Engineer: This site on the bacterial divalent-cation tolerance protein CutA mixes acidic side chains with exposed backbone, aromatic rings and a methionine. A nanobody has to satisfy the polar groups while covering the greasy ones.

The target is: MSNNTDQLVEEGVLLVLVTCPMDQSEGIASSLLESKLAVCINIIPRVKSFYRWQGKVQQDNESLMLIKCSSDNYRALEESILDMHPYELPEIITVSVSGGLSDYLNWVLHPDKNKSE

The starting nanobody is: QVQLQESGGGLVQPGGSLRLSCAASGFTISDYNMSWVRQAPGEGREWVSYISRKLGNIYYARSVKGRFTIARDNVKNTLYLLMDSLKSDDTAVYYCARMVKAEIHGEPSYHWGQGTQVTVSS

Co-folded model of the target and the binder:
Amino acid sequence: MSNNTDQLVEEGVLLVLVTCPMDQSEGIASSLLESKLAVCINIIPRVKSFYRWQGKVQQDNESLMLIKCSSDNYRALEESILDMHPYELPEIITVSVSGGLSDYLNWVLHPDKNKSE
Amino acid sequence: QVQLQESGGGLVQPGGSLRLSCAASGFTISDYNMSWVRQAPGEGREWVSYISRKLGNIYYARSVKGRFTIARDNVKNTLYLLMDSLKSDDTAVYYCARMVKAEIHGEPSYHWGQGTQVTVSS
């Protein structure tokens, strides 16, 4: 069980954090999954965003998308999000996954390896 | 100036088909994310489908997936919605919309057409 945990972390599962307007999140998520650029996406609605823009503190309600993908897919994933996203400068940031349930992480890296899925 | 002109709506029996058209002028449709949005009487707007500008990523609302098809014709600068297997619940005014991206956060805005009425009557 623990034999491959360090290797999975080093081979790069990414958690990609993207905010978007609430009405847009399901469409973006569905498209990313259908194109197989991401494996699993959680959507957290009603996130209050506070930010400084053009000299003012502003706020909005948004959705936060938690996207799990392999690092190999990231560049294509980013391009697809930019293409669909309703912001010119969308929030797209990544966190390297340092560990977790190895079967889950392996599934993120190799989703087609288990043909029943 | 940016204009969107919908056509092709009408009265149709349940199970019938329609093709909606949205002729665009003042811009090139392949440069923008384009949408079909509908509004039934007394209800809010429902995003029916969109197609993204560069990659052509497509979204369909769950209520229409498998029955409706969005397409664009870049030569005619026209967006289409092919509607099959129409139901009474599809009765609405259908709008073509061009997305204007927000810069960093907030809501995008849209340029809207005038809409075309689709009525599915039993």

Analyst: Numbering runs sequentially along each chain, with no antibody scheme. All structures and binding effects here are computed, not measured.

Engineer: What's the binding verdict on H to K at position 105, in the binder's CDR3?

Analyst: Favorable: stronger predicted binding. Histidine lies against target Y51 and hydrogen-bonds to E62. Lysine keeps the packing, adds target Y87 and a hydrogen bond to T19, and forms salt bridges with E62 and E91. A long, positive side chain seems to suit this acidic patch. This becomes the working design.

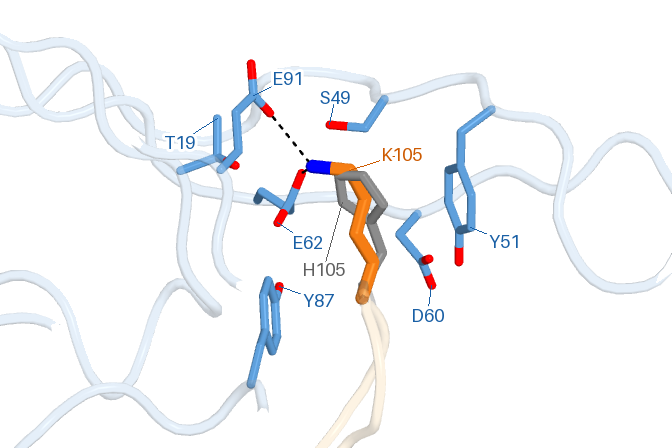
H to K at position 105, with the old side chain gray, the new one orange, and target residues including T19, E62 and E91 blue. Only one of the repeated predictions is pictured each time, with dashes for its possible hydrogen bonds; the text counts only contacts that most of the models share.

Engineer: Up, down or flat for I to V at position 104 with G to E at position 106?

Analyst: Down in predicted binding, so neither is kept. Valine retains isoleucine's contact with target W53 and adds L89. Glutamate hydrogen-bonds to W53, where glycine only grazed the surface. Its charge may sit poorly near target D60, but the replacements can't be judged separately.

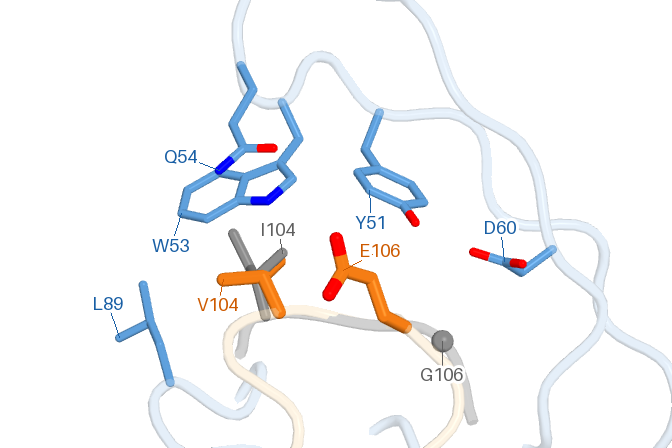
I to V at position 104 and G to E at position 106, with target W53, D60 and L89.

Engineer: Stronger, weaker or unchanged with R to K at position 53 and Y to H at position 110?

Analyst: Much weaker, as modelled, and both are dropped. In CDR3, histidine loses tyrosine's hydrogen bond to target Q24, perhaps for lack of reach. In CDR2, lysine gives up arginine's faint contact with target D83. Binder N33, Y50 and M99 also lose contacts.

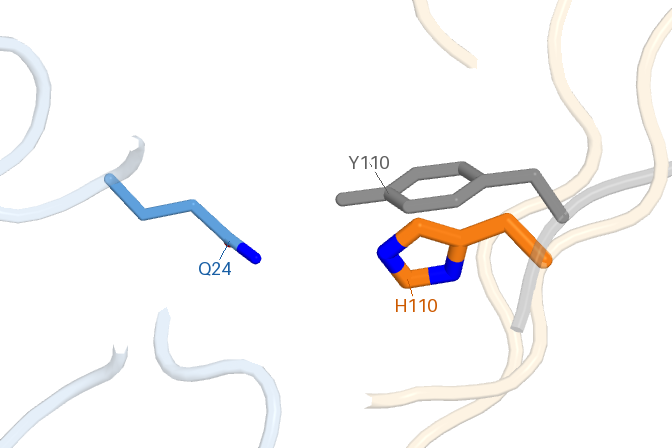
Y to H at position 110, with target Q24.

Engineer: Better, worse or a tie for K to L at position 105?

Analyst: Predicted worse, so lysine stays. Leucine still rests against target Y51 but cannot bond to T19, E62 or E91. Lysine's charged tip appears to supply something that hydrocarbon alone cannot.

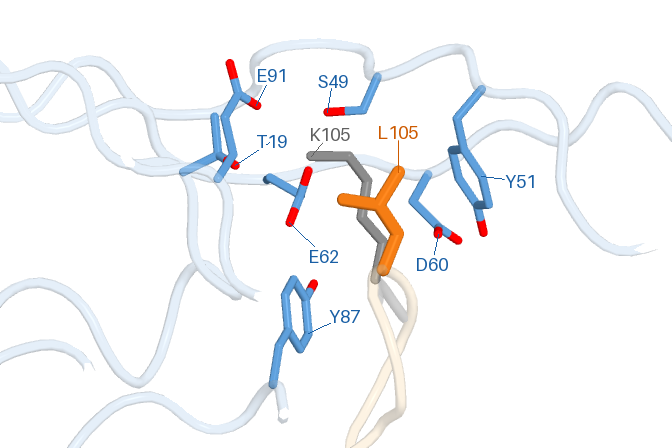
K to L at position 105, with target Y51, E62 and E91.

Engineer: What's the verdict on N to L at position 57 with K to R at position 101?

Analyst: Indifferent: no real predicted change, so the working design stands. In CDR2, leucine trades hydrogen bonds to target S80 and D83 for packing against S80, still touching M84. In CDR3, arginine keeps lysine's bonds to the target backbone at L82 and H85 and adds D83. Binder R53 gains a salt bridge to D83. Gains and losses may cancel.

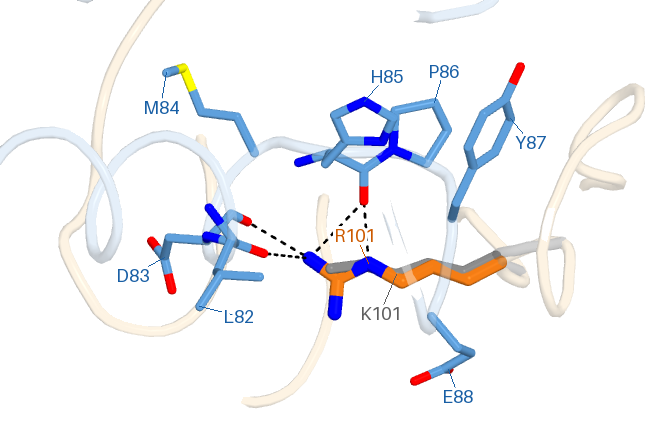
K to R at position 101, with target L82, D83 and H85.

Engineer: Which way does binding move with L to N at position 55 and M to N at position 99?

Analyst: Sharply down in the prediction, with no reliable bound arrangement, so neither stays. The CDR2 leucine lies along target E79, S80 and D83, and the CDR3 methionine covers target P86. Small, polar asparagines plausibly cannot provide that packing.

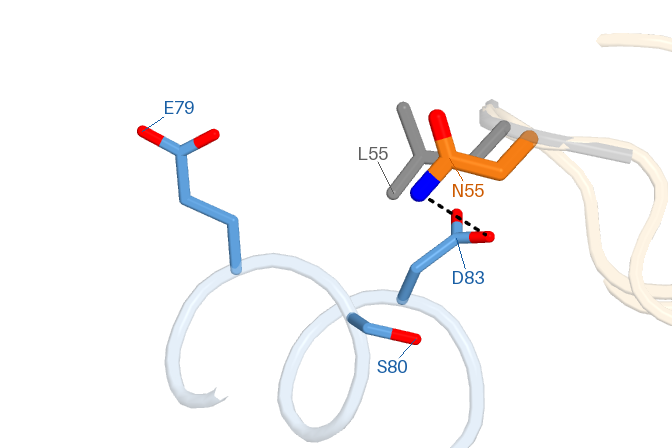
L to N at position 55, with target E79, S80 and D83.

Engineer: Do N to V at position 33 and G to P at position 106 make a stronger, weaker or unchanged binder?

Analyst: A far weaker predicted binder, with no trustworthy placement, and both are discarded. Valine's side chain cannot reproduce the CDR1 asparagine's hydrogen bonds to the target backbone at D83 and M84. Proline may restrict a CDR3 bend that glycine allows. Either could be responsible.

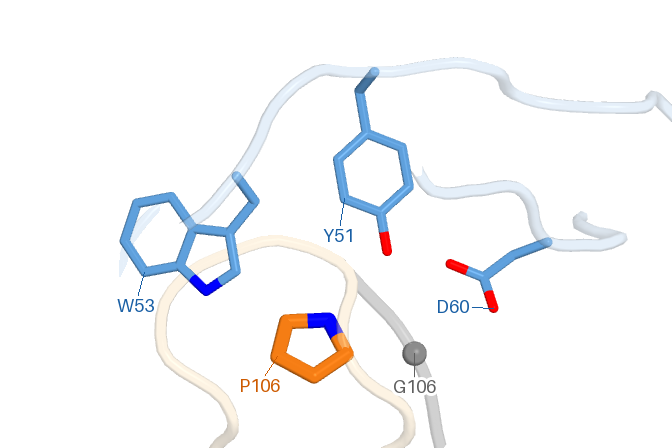
G to P at position 106, with target Y51, W53 and D60.

Engineer: How would you tag M to V at position 99 with I to Y at position 104?

Analyst: Worse, as computed, and not carried forward. Tyrosine spreads beyond target W53 onto Y51 and L89, but the shorter valine loses P86. Binder E103 also loses its backbone bond to target E88, and binder N33 and Y50 shed contacts. The wider aromatic coverage apparently doesn't compensate.

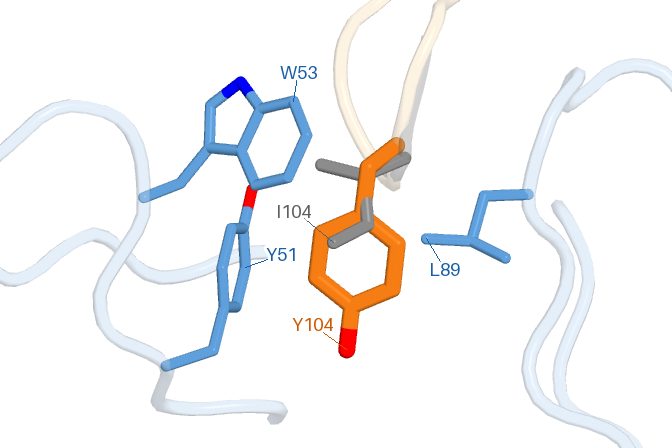
I to Y at position 104, with target Y51, W53 and L89.

Engineer: What's the verdict on N to L at position 57 with E to P at position 103?

Analyst: Favorable: stronger predicted binding, and both enter the working design. Leucine again exchanges hydrogen bonding for packing at target S80 and M84. Proline keeps target W53 and the backbone bond to L89 but, lacking an amide hydrogen, loses the one to E88. It may stiffen CDR3 usefully, though neither replacement appears alone.

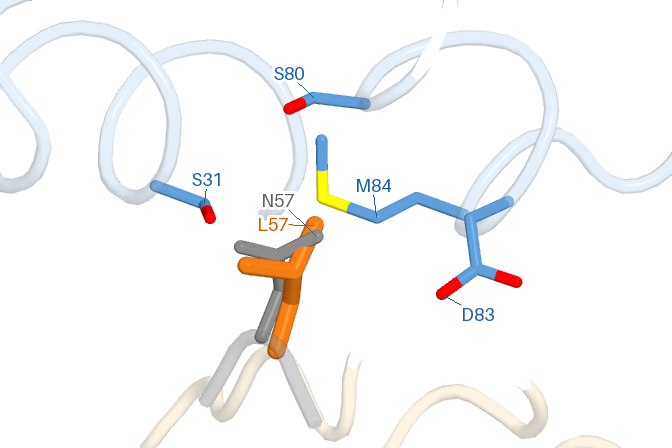
N to L at position 57, with target S80, D83 and M84.

Engineer: Up, down or flat for I to F at position 29 with I to Y at position 58?

Analyst: Up, by prediction, and both are kept. Neither isoleucine has a lasting target contact, nor does the new CDR1 phenylalanine. The CDR2 tyrosine bonds through its backbone to target S31, while binder framework residue R62 gains a salt bridge with target E26. The benefit may be indirect, through how the nanobody sits.

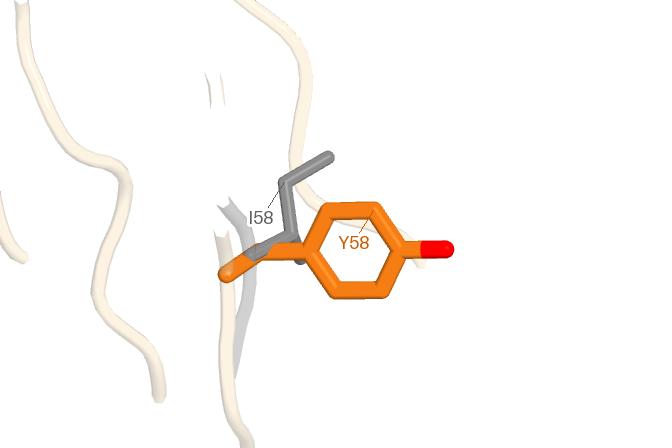
I to Y at position 58, with no target residue near enough to draw.

Engineer: Stronger, weaker or no change for P to L at position 108?

Analyst: Much weaker predicted binding, so proline stays. Leucine extends from target P86 to P21 and Y87, and contacts appear elsewhere, but binder S52, L55 and Y58 lose theirs with target M84, S80 and S31. Proline may hold CDR3 in a shape that lets CDR2 settle too.

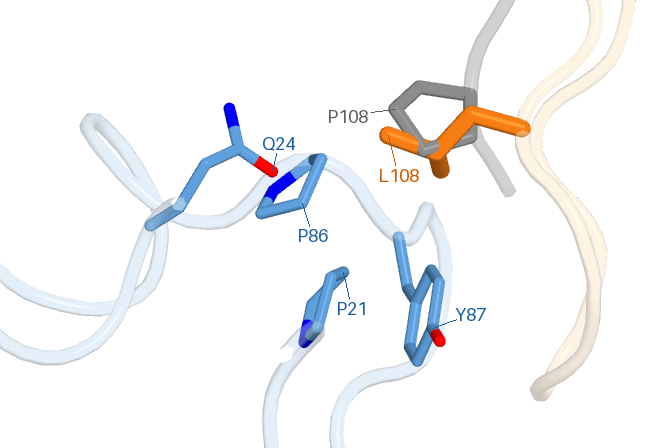
P to L at position 108, with target P21, P86 and Y87.

Engineer: Better, worse or a tie for K to Y at position 54 with P to E at position 103?

Analyst: Predicted better, and this variant becomes the working design. Tyrosine gives up lysine's salt bridge to target E79 but keeps the backbone bond to D83. Restoring glutamate recovers the backbone bond to target E88, which also gains a salt bridge from binder R53. Binder L55 slips off target S80. The bonds to E88 may outweigh the losses, but neither replacement can take sole credit.

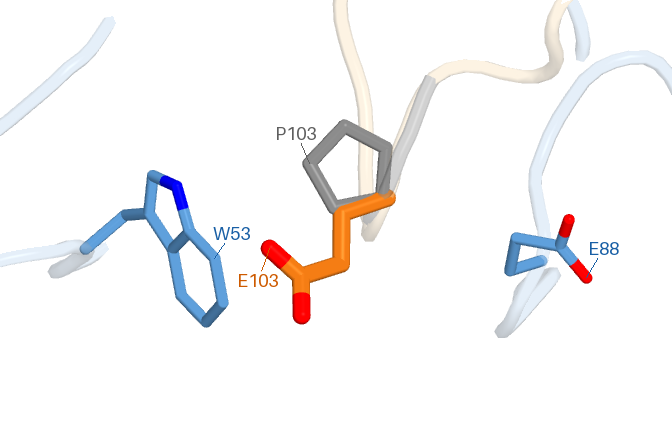
P to E at position 103, with target W53 and E88.

Engineer: What's the verdict on Y to R at position 50 with I to L at position 104?

Analyst: Unfavorable: far weaker predicted binding, so both are dropped. The CDR2 tyrosine lies against target M84 and bonds to its backbone, whereas arginine only brushes Y87. Leucine adds target Y51 and L89 to W53, yet binder S52, Y58 and K101 lose contacts. Removing the ring is a plausible cause, though it isn't isolated.

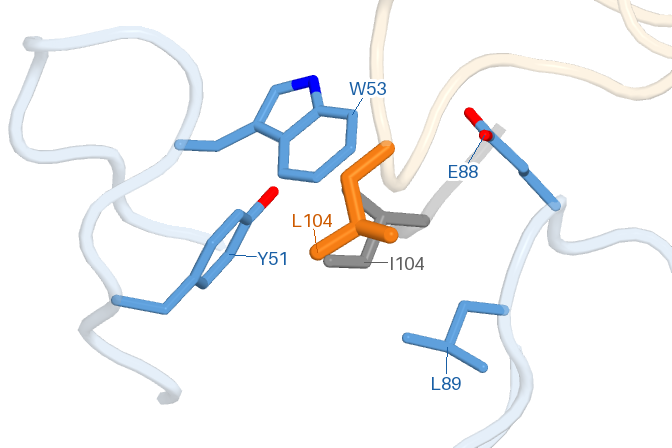
I to L at position 104, with target Y51, W53 and L89.

Engineer: Which way does binding go with L to K at position 55?

Analyst: Down, as modelled, so leucine stays. Lysine keeps the contacts with target D83 and adds a salt bridge to E79. Nearby contacts rearrange, however: binder N33 loses its bond to D83, binder Y50 shifts its bond from target M84 to D83, and binder S52 leaves M84. That disturbance may cost more than the charge pair returns.

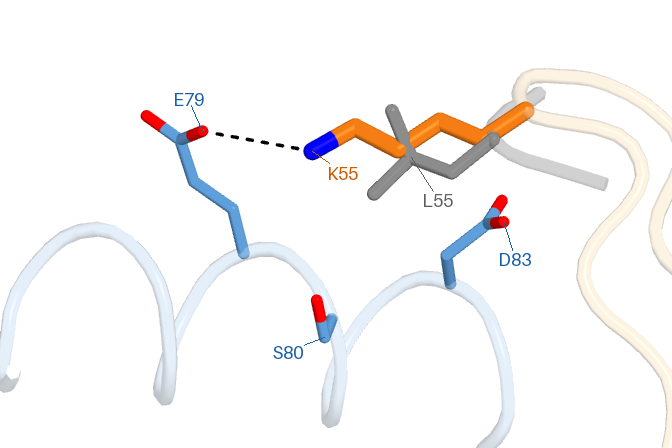
L to K at position 55, with target E79, S80 and D83.

Engineer: Stronger, weaker or unchanged with N to S at position 33 and I to G at position 104?

Analyst: Far weaker in the prediction, with no dependable complex, so neither is kept. Serine may be too short for asparagine's bond to the target backbone at D83, and glycine removes the side chain covering target W53.

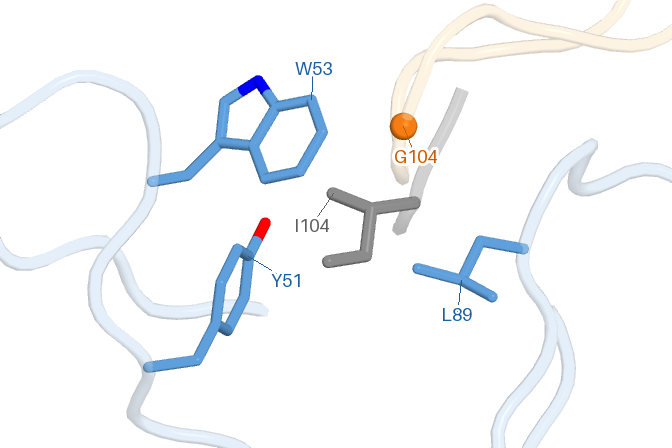
I to G at position 104, with target Y51, W53 and L89.

Engineer: How would you tag Y to T at position 59 with G to K at position 106?

Analyst: Much worse, as computed, and the working design stands. Threonine still touches target G27. Lysine turns glycine's glancing contacts into a hydrogen bond to target Q58 and a salt bridge with D60. But binder Y58 and K101 lose bonds to target S31 and D83. Lost aromatic bulk or altered loop shape could explain it.

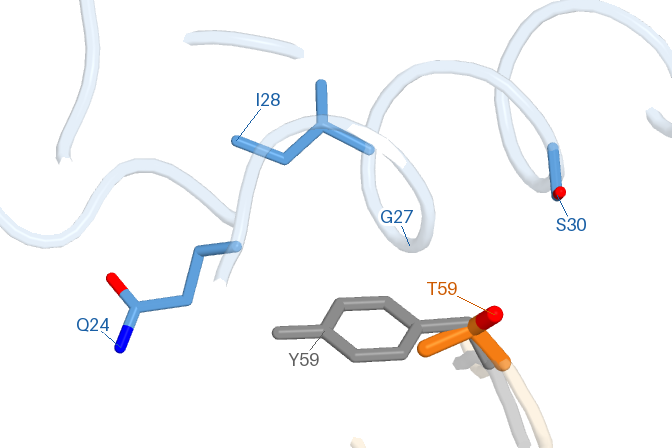
Y to T at position 59, with target Q24, G27, I28 and S30.

Engineer: Which design comes out best overall?

Analyst: The one with F29, Y54, L57, Y58 and K105, with position 103 back at glutamate. It is predicted to bind far better than the start, with a confidently modelled interface.

Its sequence is: QVQLQESGGGLVQPGGSLRLSCAASGFTFSDYNMSWVRQAPGEGREWVSYISRYLGLYYYARSVKGRFTIARDNVKNTLYLLMDSLKSDDTAVYYCARMVKAEIKGEPSYHWGQGTQVTVSS

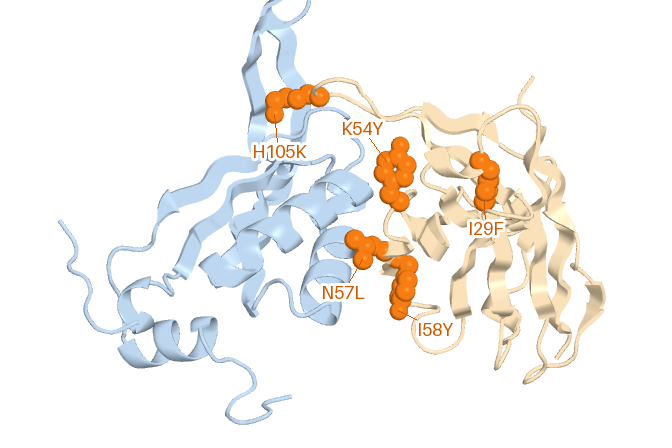
The whole final complex, with the target pale blue, the binder pale orange, and side chains that differ from the start as orange spheres.

Engineer: What does this target want from a binder?

Analyst: In CDR3, the predictions favor a long, positive side chain at 105 facing target E62 and E91, and proline at 108 against P86. Binder K101 bonds to the target backbone, while the backbone at binder positions 102 and 103 pairs with target P86, E88 and L89.

Around target D83 and M84, they favor leucine at binder position 55. With evidence only from paired replacements, they also favor hydrogen bonding from binder N33 and Y110, aromatic rings at 50 and 59, nonpolar packing at 57, 99 and 104, and glycine at 106.

They disfavor removing the charge at 105, and adding lysine merely because an acid is near. The variants with lysine at 55 or 106 gain a salt bridge, lose established contacts, and are predicted to bind more weakly.